The target is the Mu-like prophage FluMu N-terminal domain-containing protein from Acetobacteraceae.

Target sequence: MDTPEGKENMENGKPDDAKTGTPPKPKPAAKVLGHVLTKGHSIKLHEGDTVITCAEPGFMRAGMKHPHMKVHPKGSLTEEQLKMLRAEPKISVIEIGG

Starting nanobody, numbered sequentially rather than by an antibody scheme: EVQVVESGGGLVQPGGSLRLSCAASGFTFSSDKSSVAWYRQAPGNQHERVAIILIVNLIVYPDSVKGRFTISRDNAKNTGYLQMNSLKSEDTAVYYCARSERGRRLSDKDEYWGQGTQVTVSS

This is the structural model for those sequences.
Amino acid sequence: MDTPEGKENMENGKPDDAKTGTPPKPKPAAKVLGHVLTKGHSIKLHEGDTVITCAEPGFMRAGMKHPHMKVHPKGSLTEEQLKMLRAEPKISVIEIGG
Amino acid sequence: EVQVVESGGGLVQPGGSLRLSCAASGFTFSSDKSSVAWYRQAPGNQHERVAIILIVNLIVYPDSVKGRFTISRDNAKNTGYLQMNSLKSEDTAVYYCARSERGRRLSDKDEYWGQGTQVTVSS
């Protein structure tokens, strides 16, 4: 007792339960808020980035060497690191956001 | 009392240049505390920040103007500048200087704005 498979137009479902699943949306990238221009280069700044500058390039603090300026992505620095860096006179912490 | 006054706007042809000035009183621009920014608004649009100087002379530009606009400041004259080169019709807007005492933060919220100066790029 075989039923032909040609009756596809009898399938009804709620729009929420339709067989045509919606592919997952890509997550939105963090918003680009601008660029820092340096010697022949530009560095993108995203919302949530932290820019760390250092008066003495190569200075060690919070477990890392600091160049003159570096952009740190959102979430790449711990609160403990940020506390140490904000307390250091040779370091400036600049928040990218809002 | 803090005052911010823009000047230097005008009519220019595409490809031309203008230099805007931002004079402030009651507030001293300082590389260790404050920021100075330039915004623009064309009719029907939201304000767009086109340049900002943060503490330690960290300078930021959006894609729309990078390489064409240059922000600077002269702390002795308490004056900021925006040099605009290679102007396009899309740069037509009222340009506003804004200052903030939060120079450690790139933010859309500045505390003091000038009245604006019109820049019109048209052939």

All structures and outcomes here are computed predictions, untested by experiment.

## Variant 1: positions 55 and 61

The binder receives methionine in place of Ile55, which rests on target Ile94, and leucine in place of Tyr61, which touches target Leu37 and forms a backbone hydrogen bond with target His35. Predicted binding is weaker, so the starting design remains the running best. Leu61 keeps both contacts, but the binder shifts, and its Met55 and Leu58 lose target Ile94. Poorer hydrophobic packing may be responsible.

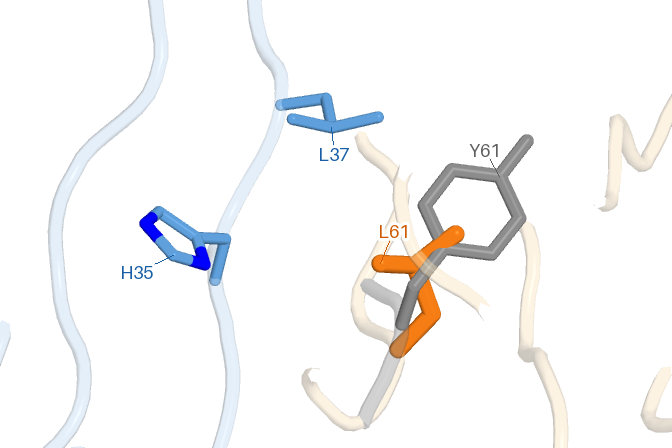
Leucine (orange) in place of Tyr61 (gray) near target His35 and Leu37 (blue), with the old binder overlaid on the new pose. Only one of the repeated predictions is pictured each time, with dashes for its possible hydrogen bonds; only those that persist from model to model count as bonds in the text.

## Variant 2: positions 104 and 108

This variant has asparagine in place of Arg104, whose backbone bonds to target Glu95, and glutamate in place of Asp108, which grazes target Gly98. The pair is predicted to be harmless but brings no gain and is not kept. Glu108 has no lasting contact, and the binder shifts and loses some packing. Asn104 retains the backbone bond, which evidently does not require arginine.

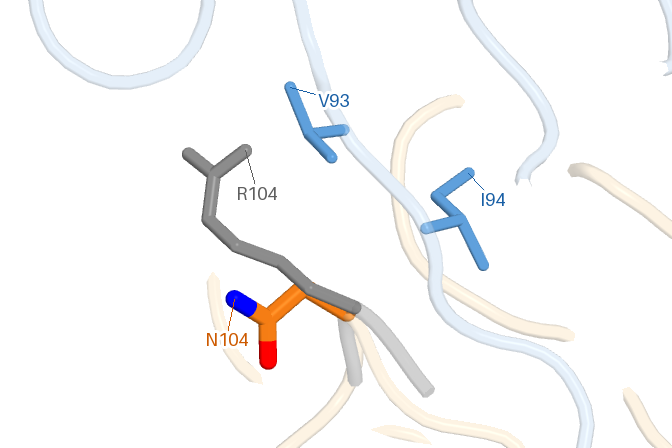
Asparagine in place of Arg104 near target Val93 and Ile94, with the old binder overlaid.

## Variant 3: position 58

The only replacement is histidine in place of Leu58, which nestles against target Val36, Val51 and Ile94. The variant is predicted to bind far more weakly, and no reliable pose emerges. A polar ring probably suits this hydrophobic patch much less well than leucine does.

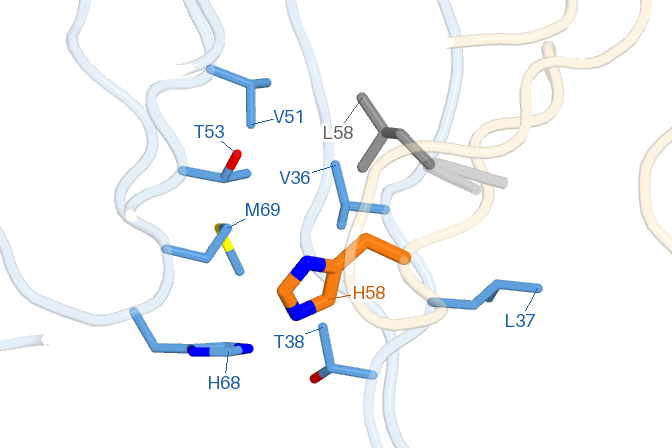
Histidine in place of Leu58 near target Val36, Val51 and Thr53.

## Variant 4: positions 60 and 105

Phenylalanine in place of Val60 accompanies tyrosine in place of Arg105. The valine lies against target Gly34 and Leu45, and the arginine forms a salt bridge with target Glu95. Predicted binding is much weaker, and the binder cannot be placed with confidence. Crowding at position 60 or loss of the charge pair could be the cause.

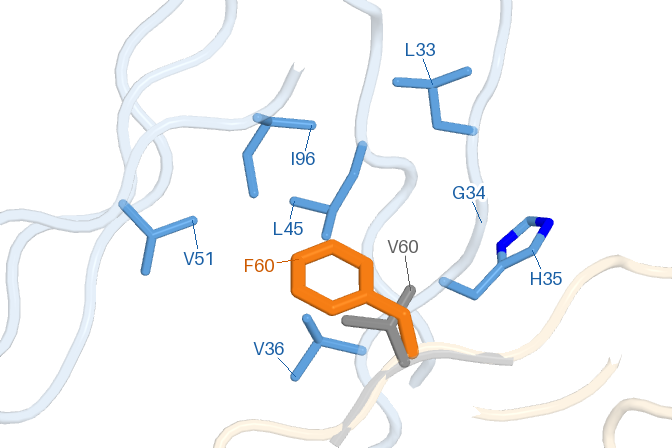
Phenylalanine in place of Val60, overlaid on the earlier pose near target Gly34 and Leu45.

## Variant 5: positions 60 and 108

Here the binder carries tryptophan in place of Val60, the partner of target Gly34 and Leu45, and leucine in place of Asp108, which skims target Gly98. These replacements are predicted to destabilize the complex greatly, leaving no dependable pose. Since Asp108 makes so little contact, the bulk of tryptophan is the likelier cause, though it is not tested alone.

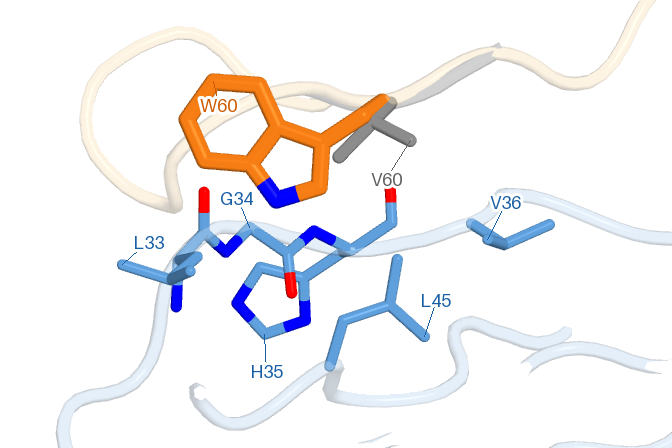
Tryptophan in place of Val60, overlaid on the earlier pose near target Gly34 and Leu45.

## Variant 6: positions 55 and 61

Methionine in place of Ile55 is now paired with histidine in place of Tyr61. The old side chains touch target Ile94 and Leu37, respectively. The combination is predicted to be very harmful. No trustworthy pose shows why, although both hydrophobic contacts may suffer.

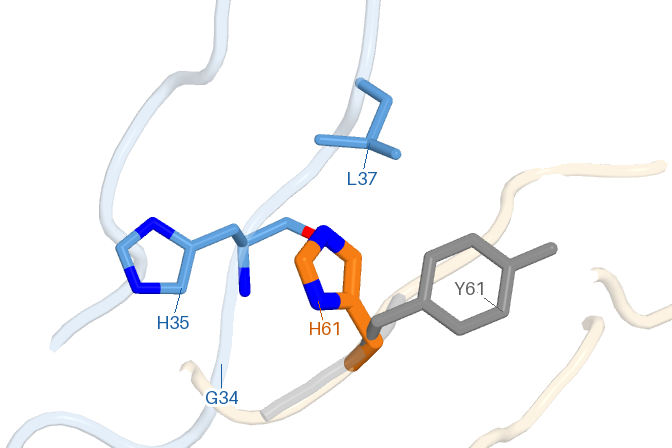
Histidine in place of Tyr61, overlaid on the earlier pose near target His35 and Leu37.

## Variant 7: positions 60 and 61

Tyrosine in place of Val60 and histidine in place of Tyr61 alter neighbors that together contact target Gly34, His35, Leu37 and Leu45. Predicted binding is far weaker, with the binder's placement uncertain. Every aromatic residue tried at position 60 accompanies a large loss, suggesting limited room, although each comes with another replacement.

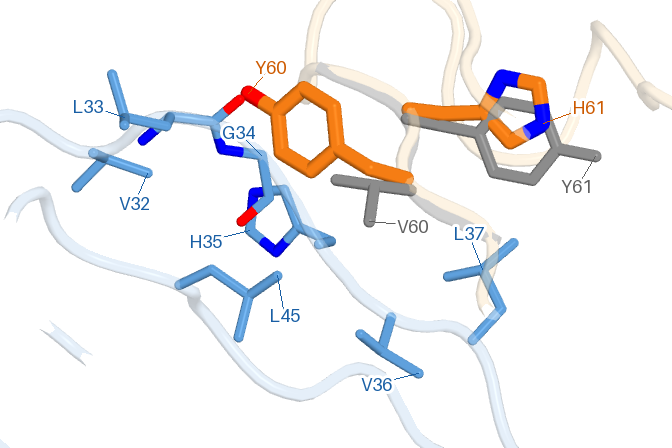
Tyrosine in place of Val60 and histidine in place of Tyr61, overlaid on the earlier pose near target Gly34, His35 and Leu37.

## Variant 8: positions 58 and 107

The binder takes threonine in place of Leu58, which covers target Val36, Val51 and Ile94, and aspartate in place of Ser107, which brushes target Gly97. It is predicted to bind much more weakly and has no well-defined pose. Threonine may be too short and polar for the patch, in keeping with variant 3, but the aspartate could contribute.

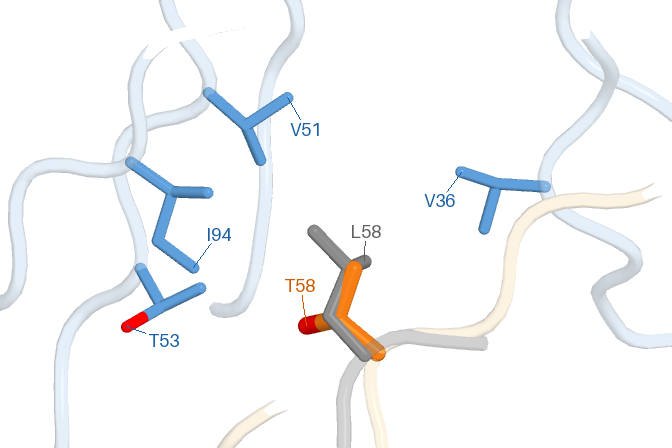
Threonine in place of Leu58, overlaid on the earlier pose near target Val36, Val51 and Ile94.

## Variant 9: positions 102 and 104

This variant puts asparagine in place of both Arg102, which has no stable target contact, and Arg104, whose backbone bonds to target Glu95. It is predicted to bind more tightly and becomes the running best. Asn102 makes no stable contact either, Asn104 keeps the bond, and binder Arg105 loses its salt bridge. These contacts do not explain the gain.

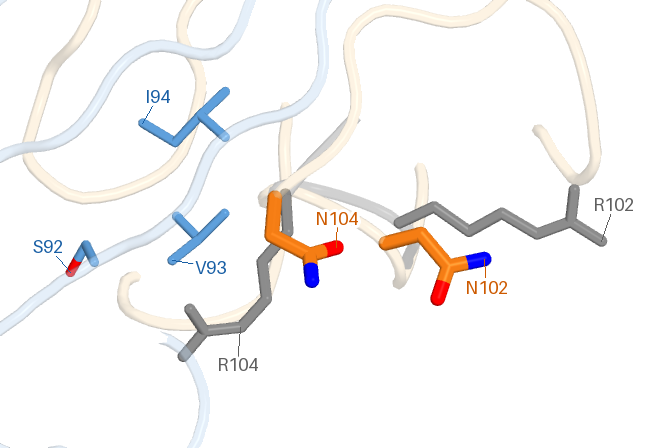
Asparagine in place of Arg102 and Arg104, with target Ser92, Val93 and Ile94.

## Variant 10: positions 55 and 104

Methionine in place of Ile55, beside target Ile94, comes with arginine in place of Asn104, a backbone partner of target Glu95. Predicted binding is weaker than for variant 9. Both contacts persist, leaving the cause unclear. Every variant with Met55 fares worse, but the restored arginine may also matter.

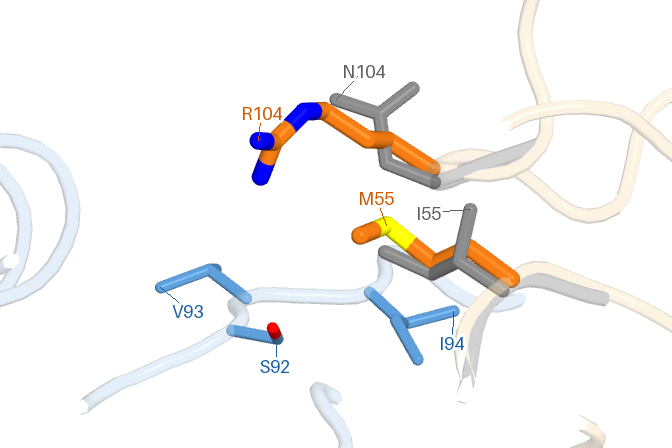
Methionine in place of Ile55 and arginine in place of Asn104 near target Ser92, Val93 and Ile94.

## Variant 11: position 105

The binder has lysine in place of Arg105, which in the running best only grazes target Ile94 and Glu95. Predicted binding is essentially unchanged, and arginine stays. In a shifted pose, Lys105 lies against target Glu95, suggesting that either long, positive side chain suits this acidic neighbor.

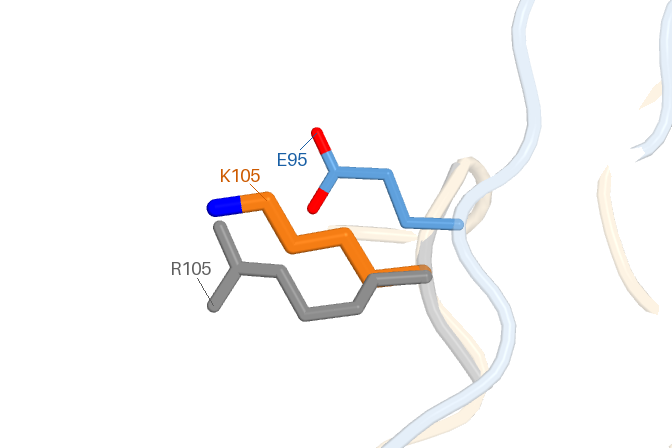
Lysine in place of Arg105 near target Glu95, with the old binder overlaid.

## Variant 12: position 111

Lysine in place of Glu111 reverses the charge of a binder residue with no persistent target contact. The replacement is predicted to be helpful and joins the running best. Lys111 also stays off the target, but binder Arg105 regains its salt bridge with target Glu95. The effect may be indirect, perhaps through removal of a negative charge that competes for the arginine.

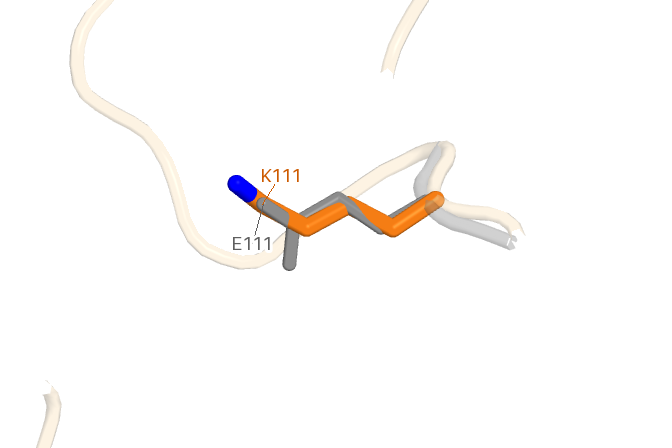
Lysine in place of Glu111, with the old binder overlaid and no target residue close enough to draw.

## Variant 13: positions 54 and 108

Tyrosine goes in place of both Leu54, which lightly touches target Ile94, and Asp108, which now has no steady contact. Relative to variant 12, predicted binding is far weaker. Tyr54 packs against target Ile94 and Ile96, and Tyr108 grazes target Pro28, but the binder moves and loses packing on target His35 and Thr53. The added bulk may gain contacts at the expense of the overall fit.

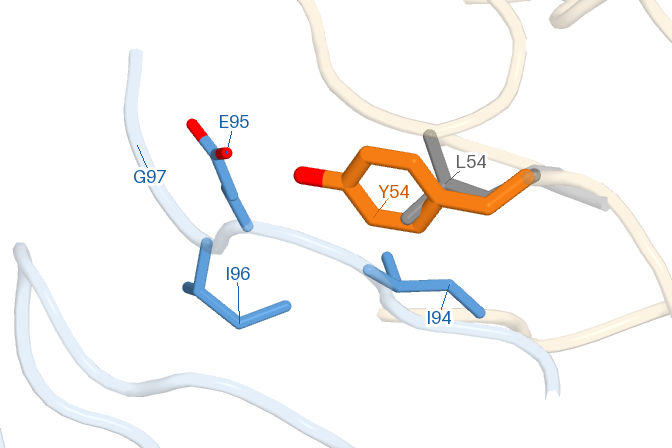
Tyrosine in place of Leu54 near target Ile94 and Ile96, with the old binder overlaid.

## Variant 14: positions 56 and 61

The replacements are tyrosine in place of Val56, which meets target Thr53 and Ser92, and leucine in place of Tyr61, which meets target His35 and Leu37. Together they are predicted to destabilize the complex severely. Leu61 holds its contacts, but Tyr56 only skims its partners, and the shifted binder loses packing at Leu58 and Val60 while gaining a backbone bond at Ile59. Position 56 may lack room for a ring.

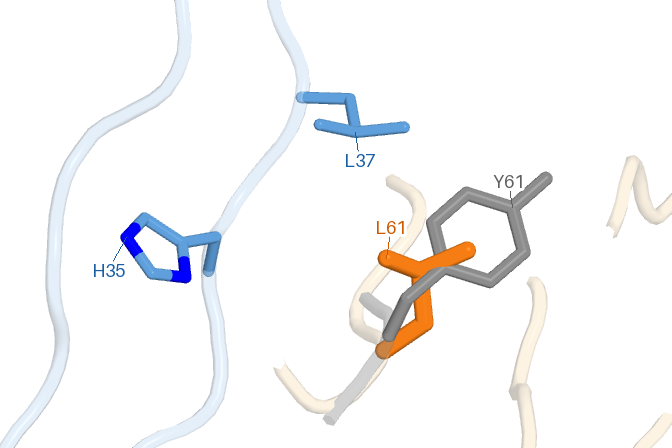
Leucine in place of Tyr61 near target His35 and Leu37, with the old binder overlaid.

## Variant 15: positions 56 and 59

Alanine in place of Val56 is combined with methionine in place of Ile59. The valine contacts target Thr53 and Ser92, while the isoleucine brushes target His35, Val36 and Leu37. Predicted binding is stronger, and both replacements are carried forward. Ala56 packs only against target Thr53, and Met59 remains peripheral. A smaller residue at 56 may ease the fit, but neither replacement can be credited alone.

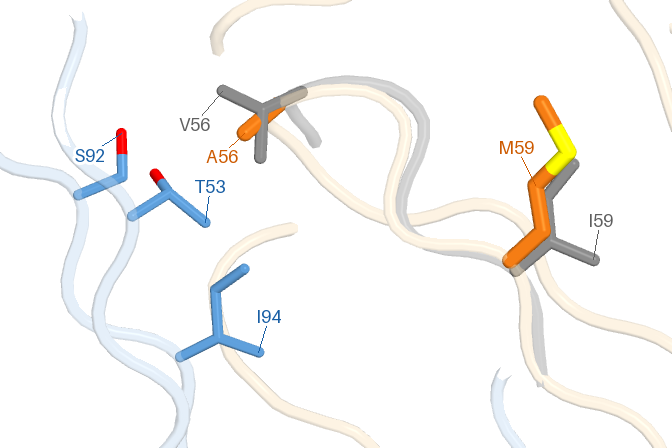
Alanine in place of Val56 and methionine in place of Ile59, with target Thr53, Ser92 and Ile94.

## Variant 16: positions 54 and 55

This variant has phenylalanine in place of Leu54, which grazes target Ile94, and valine in place of Ile55, which rests against it. It is predicted to bind far more weakly than variant 15. Val55 keeps its contact and Phe54 reaches target Ile94 and Ile96, but the pose shifts and binder Leu106 loses its backbone bond to target Gly97. As in variant 13, a ring at 54 may displace the binder.

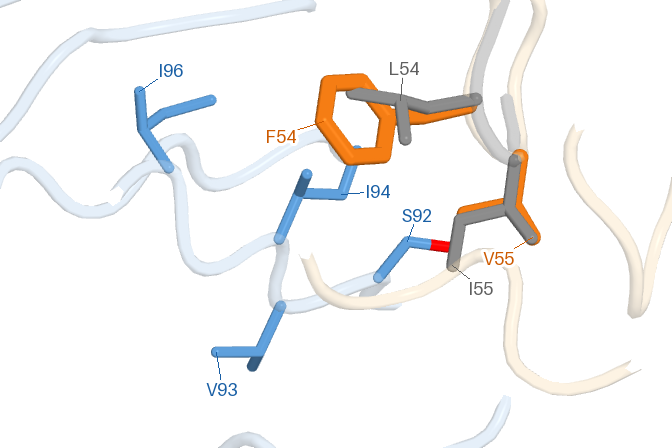
Phenylalanine in place of Leu54 and valine in place of Ile55 near target Ile94 and Ile96.

## Variant 17: positions 61 and 106

Histidine in place of Tyr61, the partner of target His35 and Leu37, accompanies isoleucine in place of Leu106. That leucine touches target Leu33 and Ile96 and forms backbone bonds with target Glu95 and Gly97. The pair is predicted to be highly harmful. His61 retains its contacts in a shifted pose, whereas Ile106 loses target Leu33 and Gly97. Branching near the backbone may fit poorly at 106, though His61 also appears in other large losses.

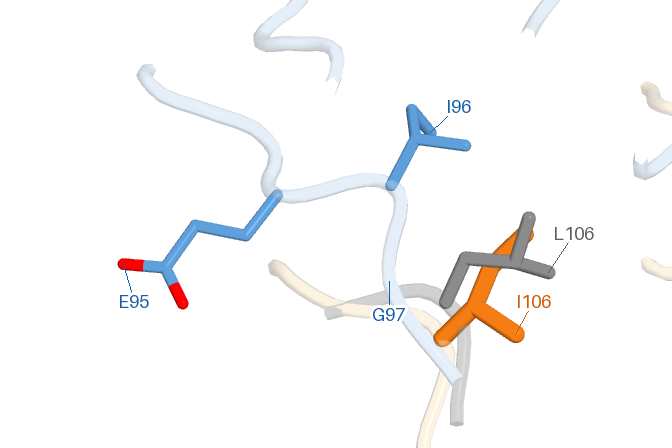
Isoleucine in place of Leu106 near target Glu95, Ile96 and Gly97, with the old binder overlaid.

## Variant 18: positions 54 and 105

The binder receives tyrosine in place of Leu54, at the edge of target Ile94, and leucine in place of Arg105, the salt-bridge partner of target Glu95. Predicted binding is much weaker. Tyr54 again lies on target Ile94 and Ile96 in a shifted pose, Leu105 merely brushes target Gly98, and binder Asn104 loses its backbone bond. Both the ring and the lost charge plausibly contribute.

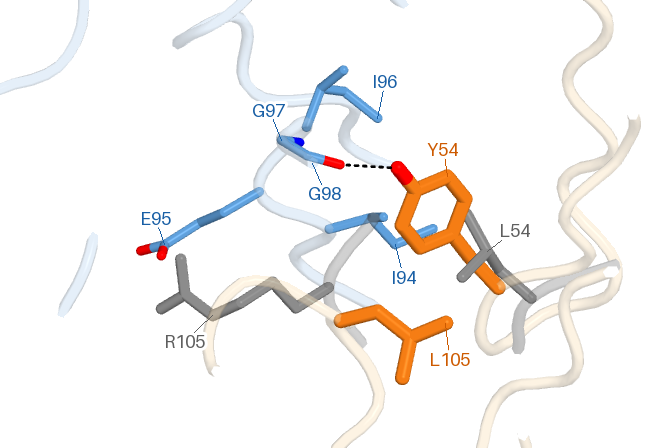
Tyrosine in place of Leu54 and leucine in place of Arg105 near target Ile94, Glu95 and Ile96.

## The resulting design

Variant 15 is the best overall and is predicted to bind far more tightly than the starting design. It carries Ala56, Met59, Asn102, Asn104 and Lys111.

Final sequence: EVQVVESGGGLVQPGGSLRLSCAASGFTFSSDKSSVAWYRQAPGNQHERVAIILIANLMVYPDSVKGRFTISRDNAKNTGYLQMNSLKSEDTAVYYCARSENGNRLSDKDKYWGQGTQVTVSS

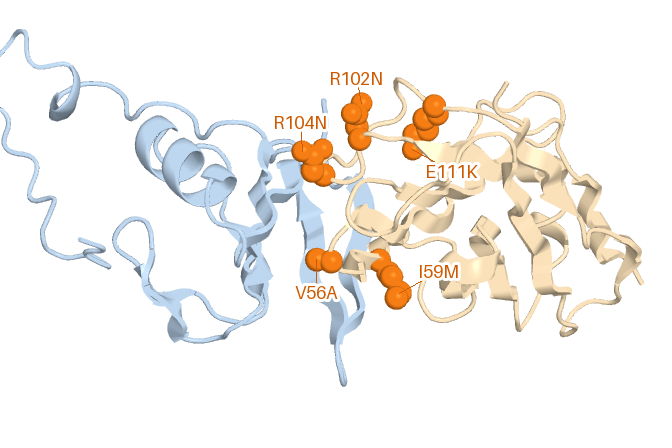
The final complex, with the target pale blue, the binder pale orange and side chains that differ from the start as orange spheres.

The predictions favor a binder that pairs its backbone with two stretches of the target: binder Tyr61 with target His35, and binder Asn104 and Leu106 with the segment from target Glu95 to Gly97. Aliphatic side chains fill in around these bonds, with Leu58 on target Val36, Val51 and Ile94, Ile55 on target Ile94, Val60 on target Gly34, His35 and Leu45, and Leu106 on target Leu33 and Ile96. Binder Tyr61 covers target Leu37, and framework residues Arg49, Asp63 and Lys66 add hydrogen bonds.

Elsewhere on the binder, the predictions favor a small residue at 56, a positive one at 105 facing target Glu95, lysine at 111, and the asparagine pair at 102 and 104. They disfavor polar residues at 58 and, on the evidence of paired replacements only, aromatic rings at 54, 56 and 60, methionine at 55, and the tested substitutes for Tyr61 and Leu106. Larger side chains bring no predicted benefit here when their new contacts come with the loss of existing ones.